# Mutating a nanobody against an ArsR family transcriptional regulator

An aspartate sits at the edge of a patch of helical leucine, isoleucine and valine side chains on the target, an ArsR family transcriptional regulator from Micrococcaceae. Basic residues and the N-terminal loop complete the site. All structures and binding effects here are computed rather than measured, and may be mistaken.

Target sequence: MNGPTDAVREQLIFAALSDTTRRRMLKLLGENASSASRLSSPLGISRQAVAKHLLILVDAGLARRRRNGREIVFELVAHGLDTATTYIKSLEPVMGD

Starting nanobody: DVQLVESGGGLVQAGGSLRLSCAASGFTLSDYIMYWGRQAPGKGREWVSGIYSLLNFTYYADSVKGRFTISRDNAKNTLYLQMNNLKPEDTALYYCARYDADIGGLAYWGQGTQVTVSS

Computed backbone of the complex, before any changes:
Amino acid sequence: MNGPTDAVREQLIFAALSDTTRRRMLKLLGENASSASRLSSPLGISRQAVAKHLLILVDAGLARRRRNGREIVFELVAHGLDTATTYIKSLEPVMGD
Amino acid sequence: DVQLVESGGGLVQAGGSLRLSCAASGFTLSDYIMYWGRQAPGKGREWVSGIYSLLNFTYYADSVKGRFTISRDNAKNTLYLQMNNLKPEDTALYYCARYDADIGGLAYWGQGTQVTVSS
């Protein structure tokens, strides 16, 4: 499937990680898959705000939605951060490049 | 019932301008990554611009930077492409598309609108 999203994947990942709430959300999803409703309380924001953050994580390839019975849950995508970790590792020991 | 309908194409002289529209129905356009692409006769598809409202992010292919502008009108659920300083190599069928992260690619696109730039 041809698409320009692969060309900007790294940018989407770093944009997704730039927000404190989304980083907290990723940690919560790493513990258990969860729904927008269940993520609202520990994150201290509305379900609607959670849903928009989840869309950003999904579009960046860091999370995906899955049906669990009658609800939609979100879970981390295995190796979804690989592009970012590869870039960050490429900066070690030559941070002045 | 996701639908994307493009319009605004036509015949224009080199150096001219056109504005393309992409009317979306069945979904809220501002919640998705949206693209404009094009396909010239006998050539493969080329992506020219994209917009992601949730991150206030736009992108352009090098071939159109500074000449094309992507935008949207959320009240009309419509995507636009303003094309200025058109060149004969911009001649193509232009289409809009919606990214679907669940399949890792484009899920929906319209039939397209023809743009023909005469030299």

Numbering is sequential along each chain, without an antibody scheme. Initially, binder Tyr52 in CDR2 hydrogen-bonds to that aspartate, target Asp59, while binder Asp31 and Asp102 form salt bridges with target Lys52 and Arg65, respectively. Each round mutates the baseline, the best binder so far.

## Asp31Trp + Leu106Asn

Asp31Trp + Leu106Asn is likely to be very detrimental to binding, and the baseline stays. The variant cannot be placed reliably. Tryptophan cannot reproduce the CDR1 salt bridge to target Lys52, but its effect is inseparable from the CDR3 mutation near the target's N-terminus.

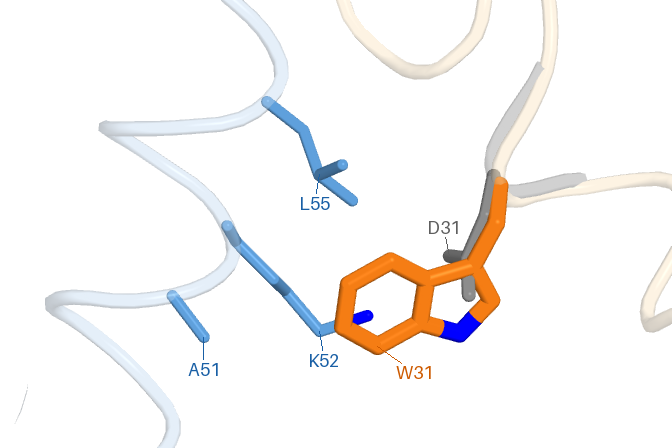
Asp31Trp is overlaid on the earlier pose, with the old side chain gray, the new one orange, and target Ala51, Lys52 and Leu55 blue. In every panel, a dashed line is a polar contact in that particular model; a bond that most other predictions lack is treated as absent in the text.

## Ile33Val + Phe57Leu + Gly105Tyr

The predicted verdict on Ile33Val + Phe57Leu + Gly105Tyr is reduced binding, so the set is dropped. Binder Val33 still meets target Asp59, and Tyr105 gains packing against target Pro4. Binder Leu57 only grazes target Gln11 and Leu12, where phenylalanine packed, though no mutation can be singled out.

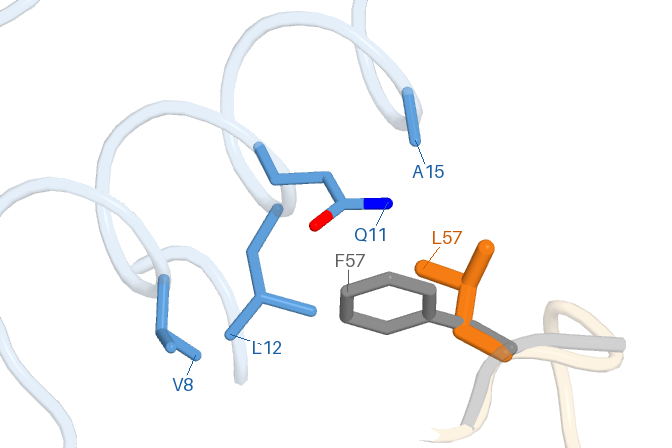
Phe57Leu is shown with target Val8, Gln11, Leu12 and Ala15.

## Tyr52Met + Leu55Ile + Tyr99Lys

With Tyr52Met + Leu55Ile + Tyr99Lys, modelled binding worsens sharply, and the baseline stands. No dependable pose emerges. The binder gives up two aromatic rings whose hydroxyls lie in the interface, a plausible cost since Tyr52 hydrogen-bonds to target Asp59 and Tyr99 to target Arg9. The side chain against target Ala15 and Ile56 also changes shape.

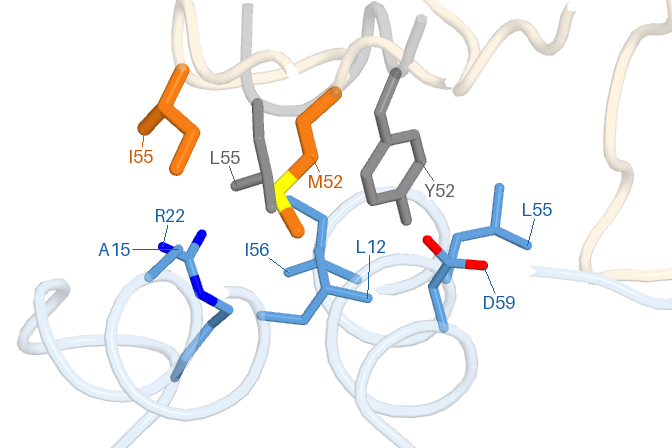
Tyr52Met + Leu55Ile is shown with target Leu12, Ala15, Ile56 and Asp59.

## Ser53Asp + Gly105Glu

Carrying Ser53Asp + Gly105Glu, the binder is about unchanged in predicted binding, and the pair is not kept. The original residues make little or no target contact, and neither new carboxylate finds a steady partner, which may explain the indifference.

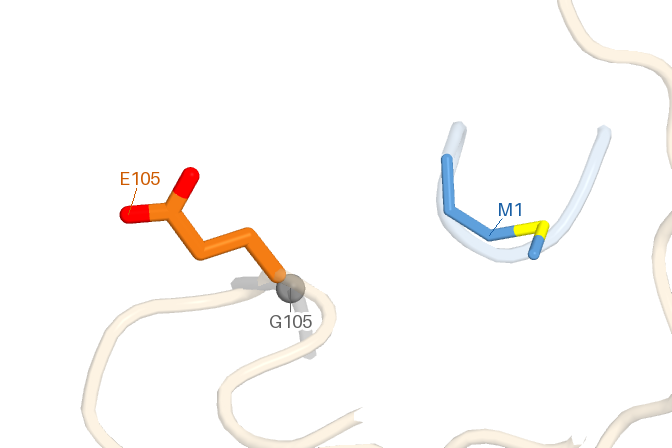
Gly105Glu is shown with target Met1.

## Gly104Asp + Gly105Ala

Taken as a pair, Gly104Asp + Gly105Ala is predicted to favor binding and becomes the baseline. In CDR3, Asp104 forms a salt bridge with target Arg9, where glycine had no steady contact. Binder Ala101 also gains packing against target Asp59. Since binder Ala105 has no lasting partner, charge pairing is a plausible explanation, although it is not isolated.

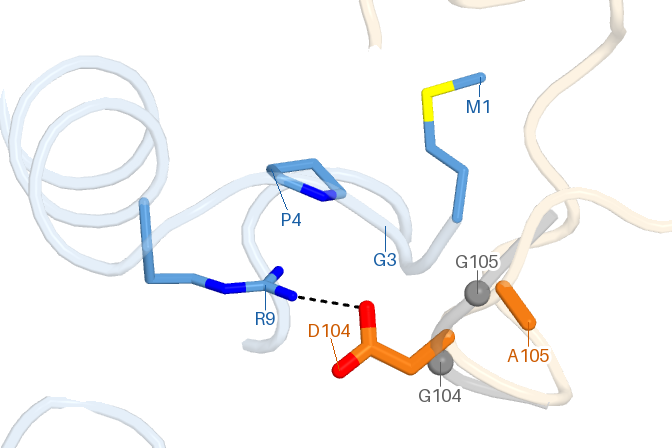
Gly104Asp + Gly105Ala is shown with target Met1, Gly3, Pro4 and Arg9.

## Tyr52Arg + Asp102Gln

Under Tyr52Arg + Asp102Gln, predicted affinity falls steeply, and the pair is discarded. The pose is uncertain. Arginine could in principle pair with target Asp59, but may fit target Leu12 less well than a ring. Neutral glutamine cannot maintain the salt bridge to target Arg65.

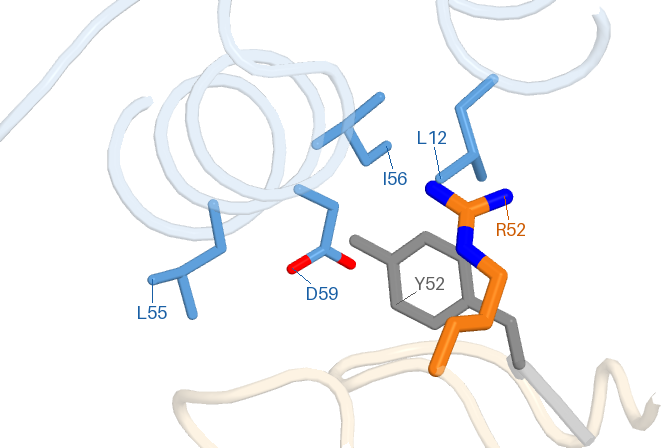
Tyr52Arg is shown with target Leu12, Leu55, Ile56 and Asp59.

## Phe57Glu + Leu106Arg

Phe57Glu + Leu106Arg is expected to be strongly detrimental to binding, leaving the baseline in place. No credible complex results. Binder Phe57 lies against target Gln11, Leu12 and Ala15, a largely nonpolar surface that probably suits a carboxylate poorly. Arginine adds another charge near target Met1.

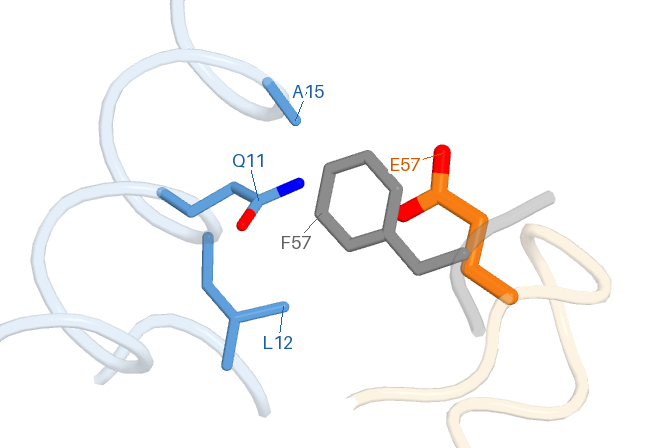
Phe57Glu is shown with target Gln11, Leu12 and Ala15.

## Phe57Leu + Tyr59Phe + Leu106Ile

The computed verdict on Phe57Leu + Tyr59Phe + Leu106Ile is improved binding, and all three carry forward. Binder Leu57 retains only target Gln11, but Phe59 now meets target Gln11 as well as Val8, and binder Ile33 gains target Leu12. Binder Ile106 merely brushes the N-terminus. Redistributed packing along this target helix may account for the gain.

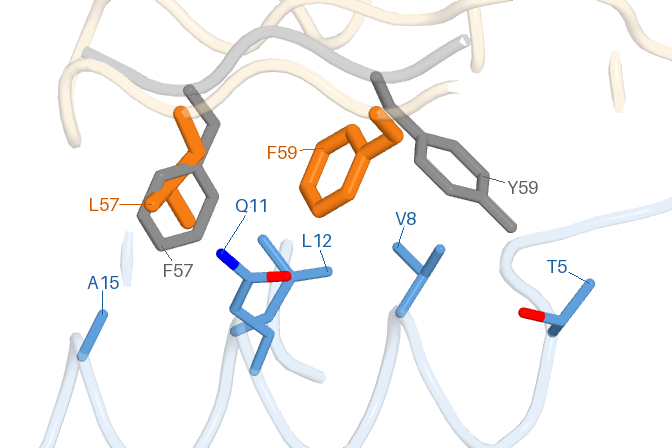
Phe57Leu + Tyr59Phe is shown with target Val8, Gln11, Leu12 and Ala15.

## Leu57Thr + Asp102Tyr

For Leu57Thr + Asp102Tyr, modelled binding worsens greatly, and neither is retained. Without a trustworthy pose, the cause is inferred: tyrosine removes the charge facing target Arg65, and threonine offers less nonpolar surface to target Gln11.

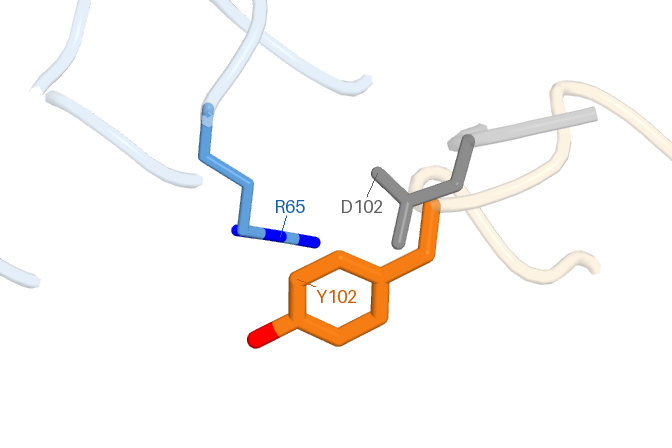
Asp102Tyr is overlaid on the earlier pose beside target Arg65.

## Leu57Ser + Phe59Trp + Ala101Asn

Carrying Leu57Ser + Phe59Trp + Ala101Asn, the binder is severely impaired in predicted binding, so the baseline holds. Its placement is unresolved. Polar side chains replace the nonpolar ones against target Gln11 and Val58, which may be costly, while the ring beside target Val8 grows.

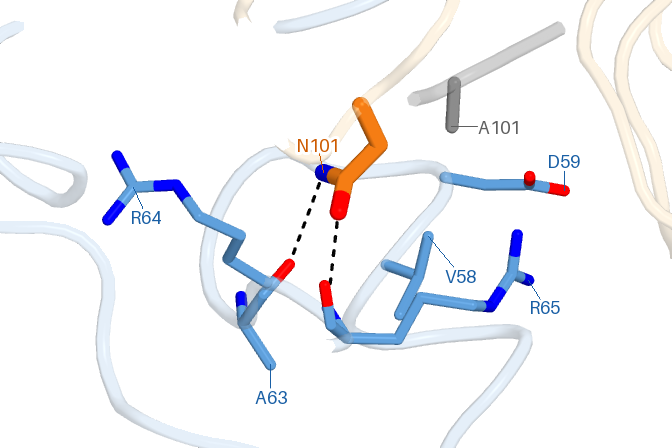
Ala101Asn is shown with target Val58, Asp59 and Arg65.

## Ala105Leu + Ile106Gln

Taken together, Ala105Leu + Ile106Gln appears in the model to disfavor binding and is set aside. Both positions touch the target's N-terminus lightly at most, before and after. However, binder Asp104 loses its salt bridge with target Arg9, suggesting an indirect effect on CDR3, despite new packing of framework Trp47 against target Val8.

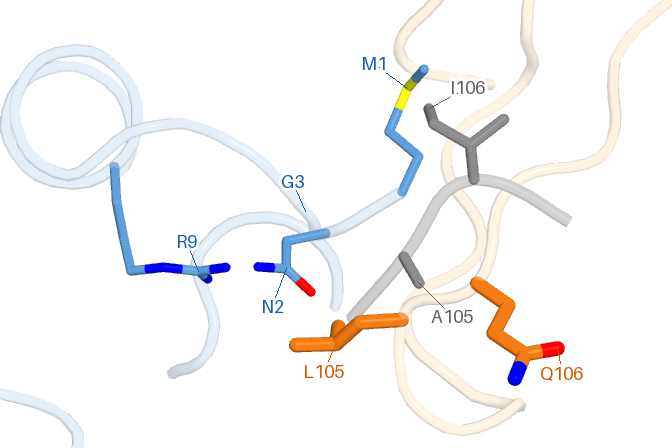
Ala105Leu + Ile106Gln is shown with target Met1, Asn2, Gly3 and Arg9.

## Tyr99His + Ala105Thr

Under Tyr99His + Ala105Thr, computed affinity goes down, and the baseline remains. Binder Tyr99 rests against target Gly3 and Pro4 and hydrogen-bonds to Arg9, whereas neither new residue holds a contact. Binder Ile33 also loses target Leu12. Histidine may be too small to reach the N-terminal loop.

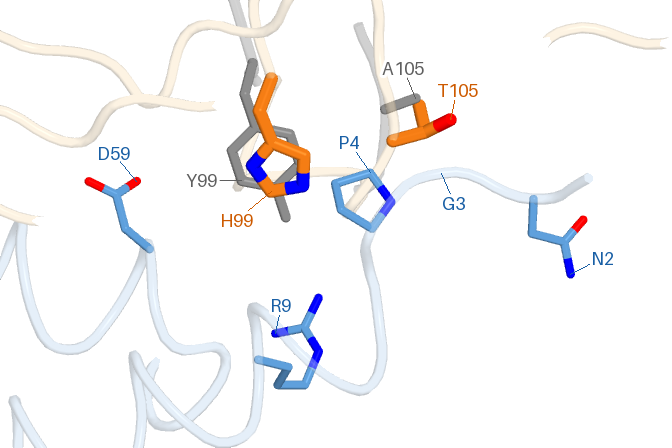
Tyr99His + Ala105Thr is shown with target Asn2, Gly3, Pro4 and Arg9.

## Leu54Ile + Asp104His

Leu54Ile + Asp104His is predicted to be highly detrimental to binding and is dropped. No reliable pose is found. Histidine removes the negative charge paired with target Arg9, and β-branched isoleucine may fit differently against target Leu55 and Ile56.

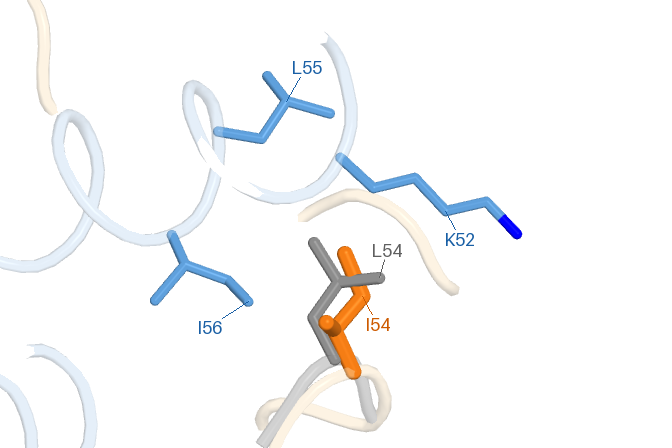
Leu54Ile is shown with target Lys52, Leu55 and Ile56.

## Phe59Trp + Tyr99Phe

The modelled verdict on Phe59Trp + Tyr99Phe is essentially unchanged binding, so the baseline is kept. Binder Trp59 holds target Val8 but loses Gln11. Binder Phe99 preserves packing against target Gly3 and Pro4 without the hydrogen bond to Arg9, suggesting that the ring matters more than the hydroxyl.

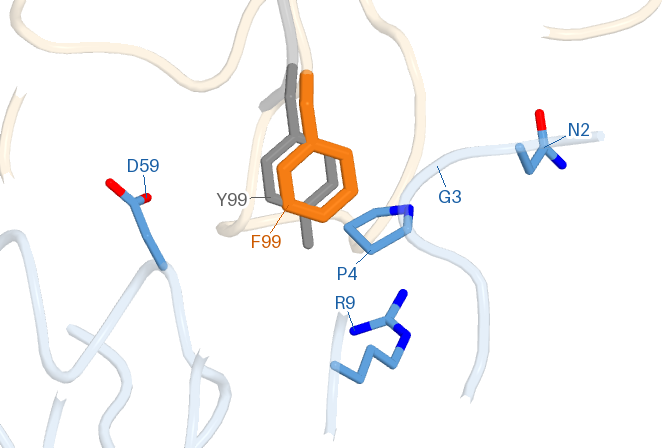
Tyr99Phe is shown with target Gly3, Pro4 and Arg9.

## Asp31Leu + Tyr52Asn + Phe59Tyr

With Asp31Leu + Tyr52Asn + Phe59Tyr, predicted binding worsens, and the set is not adopted. Binder Leu31 exchanges the salt bridge to target Lys52 for glancing contacts, and binder Tyr59 loses target Gln11. Binder Asn52 keeps target Leu12 but loses Ile56 and Asp59, perhaps because it is too short to make the hydrogen bond.

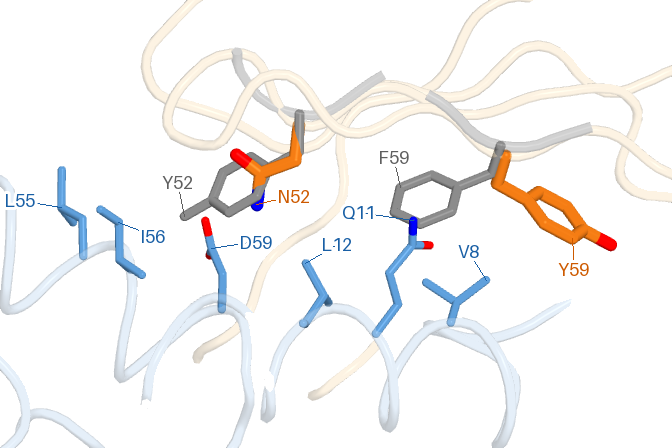
Tyr52Asn + Phe59Tyr is shown with target Val8, Gln11, Leu12, Ile56 and Asp59.

## Tyr99His + Ala101Ile + Ile106Val

Carrying Tyr99His + Ala101Ile + Ile106Val, the binder is expected to bind far less well, and the baseline persists. The complex is poorly defined. Histidine may again forfeit packing against target Gly3 and Pro4, and isoleucine may crowd target Val58. Valine shortens a side chain that makes only faint contact.

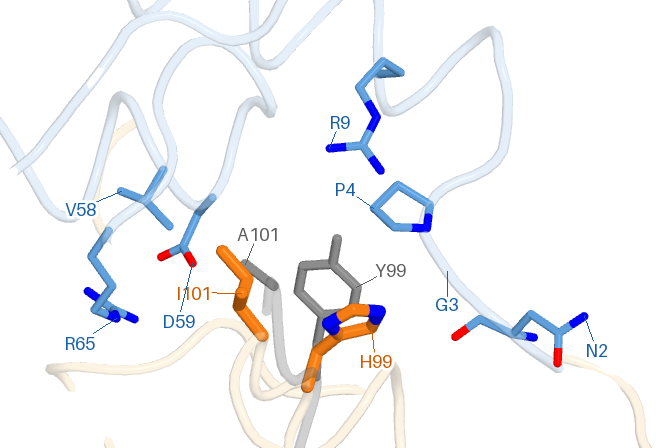
Tyr99His + Ala101Ile is overlaid on the earlier pose with target Gly3, Pro4, Arg9 and Val58.

## Asp31Leu + Tyr52His

Taken as a pair, Asp31Leu + Tyr52His is computed to favor binding and becomes the baseline. Binder Leu31 trades the salt bridge with target Lys52 for packing against target Leu55. Binder His52 loses target Ile56 but keeps Leu12 and the hydrogen bond to Asp59, while binder Ile33 loses target Leu12. The retained hydrogen bond may distinguish this variant from the earlier one with Leu31 and Asn52, although they also differ at binder position 59.

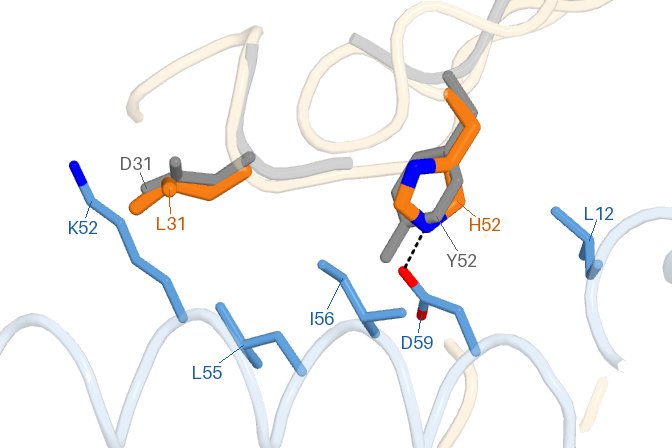
Asp31Leu + Tyr52His is shown with target Leu12, Lys52, Leu55, Ile56 and Asp59.

## Asp31Leu + Tyr52His + Phe57Leu + Tyr59Phe + Gly104Asp + Gly105Ala + Leu106Ile

The best design overall combines these seven mutations. It has a confidently modelled interface and is predicted to bind far better than the starting nanobody.

Final sequence: DVQLVESGGGLVQAGGSLRLSCAASGFTLSLYIMYWGRQAPGKGREWVSGIHSLLNLTFYADSVKGRFTISRDNAKNTLYLQMNNLKPEDTALYYCARYDADIDAIAYWGQGTQVTVSS

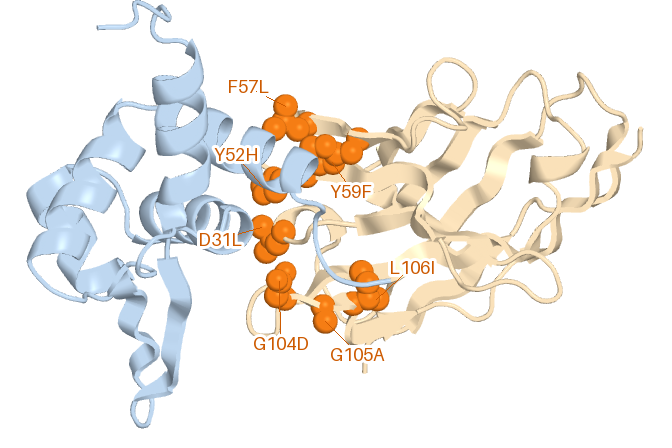
The final complex shows the target in pale blue and the binder in pale orange, with mutated side chains as orange spheres.

The predictions favor a binder with a hydrogen-bonding ring, histidine or tyrosine, at position 52 against target Asp59 and Leu12. Nonpolar binder residues cover the surrounding helices: Leu31, Leu54 and Leu55 meet target Leu55, Ile56 and Ala15, and Phe59 meets target Val8, Gln11 and Leu12. In CDR3, they favor tyrosine or phenylalanine at 99 against target Gly3 and Pro4, a small residue at 101 against target Val58, and aspartates at 102 and 104 for target Arg65 and Arg9. The salt bridge to target Lys52 appears dispensable.

They disfavor removing either of those aspartates, placing polar residues at binder position 57, enlarging 101, or putting histidine or lysine at 99. Every round combines mutations, so each of these preferences remains an inference.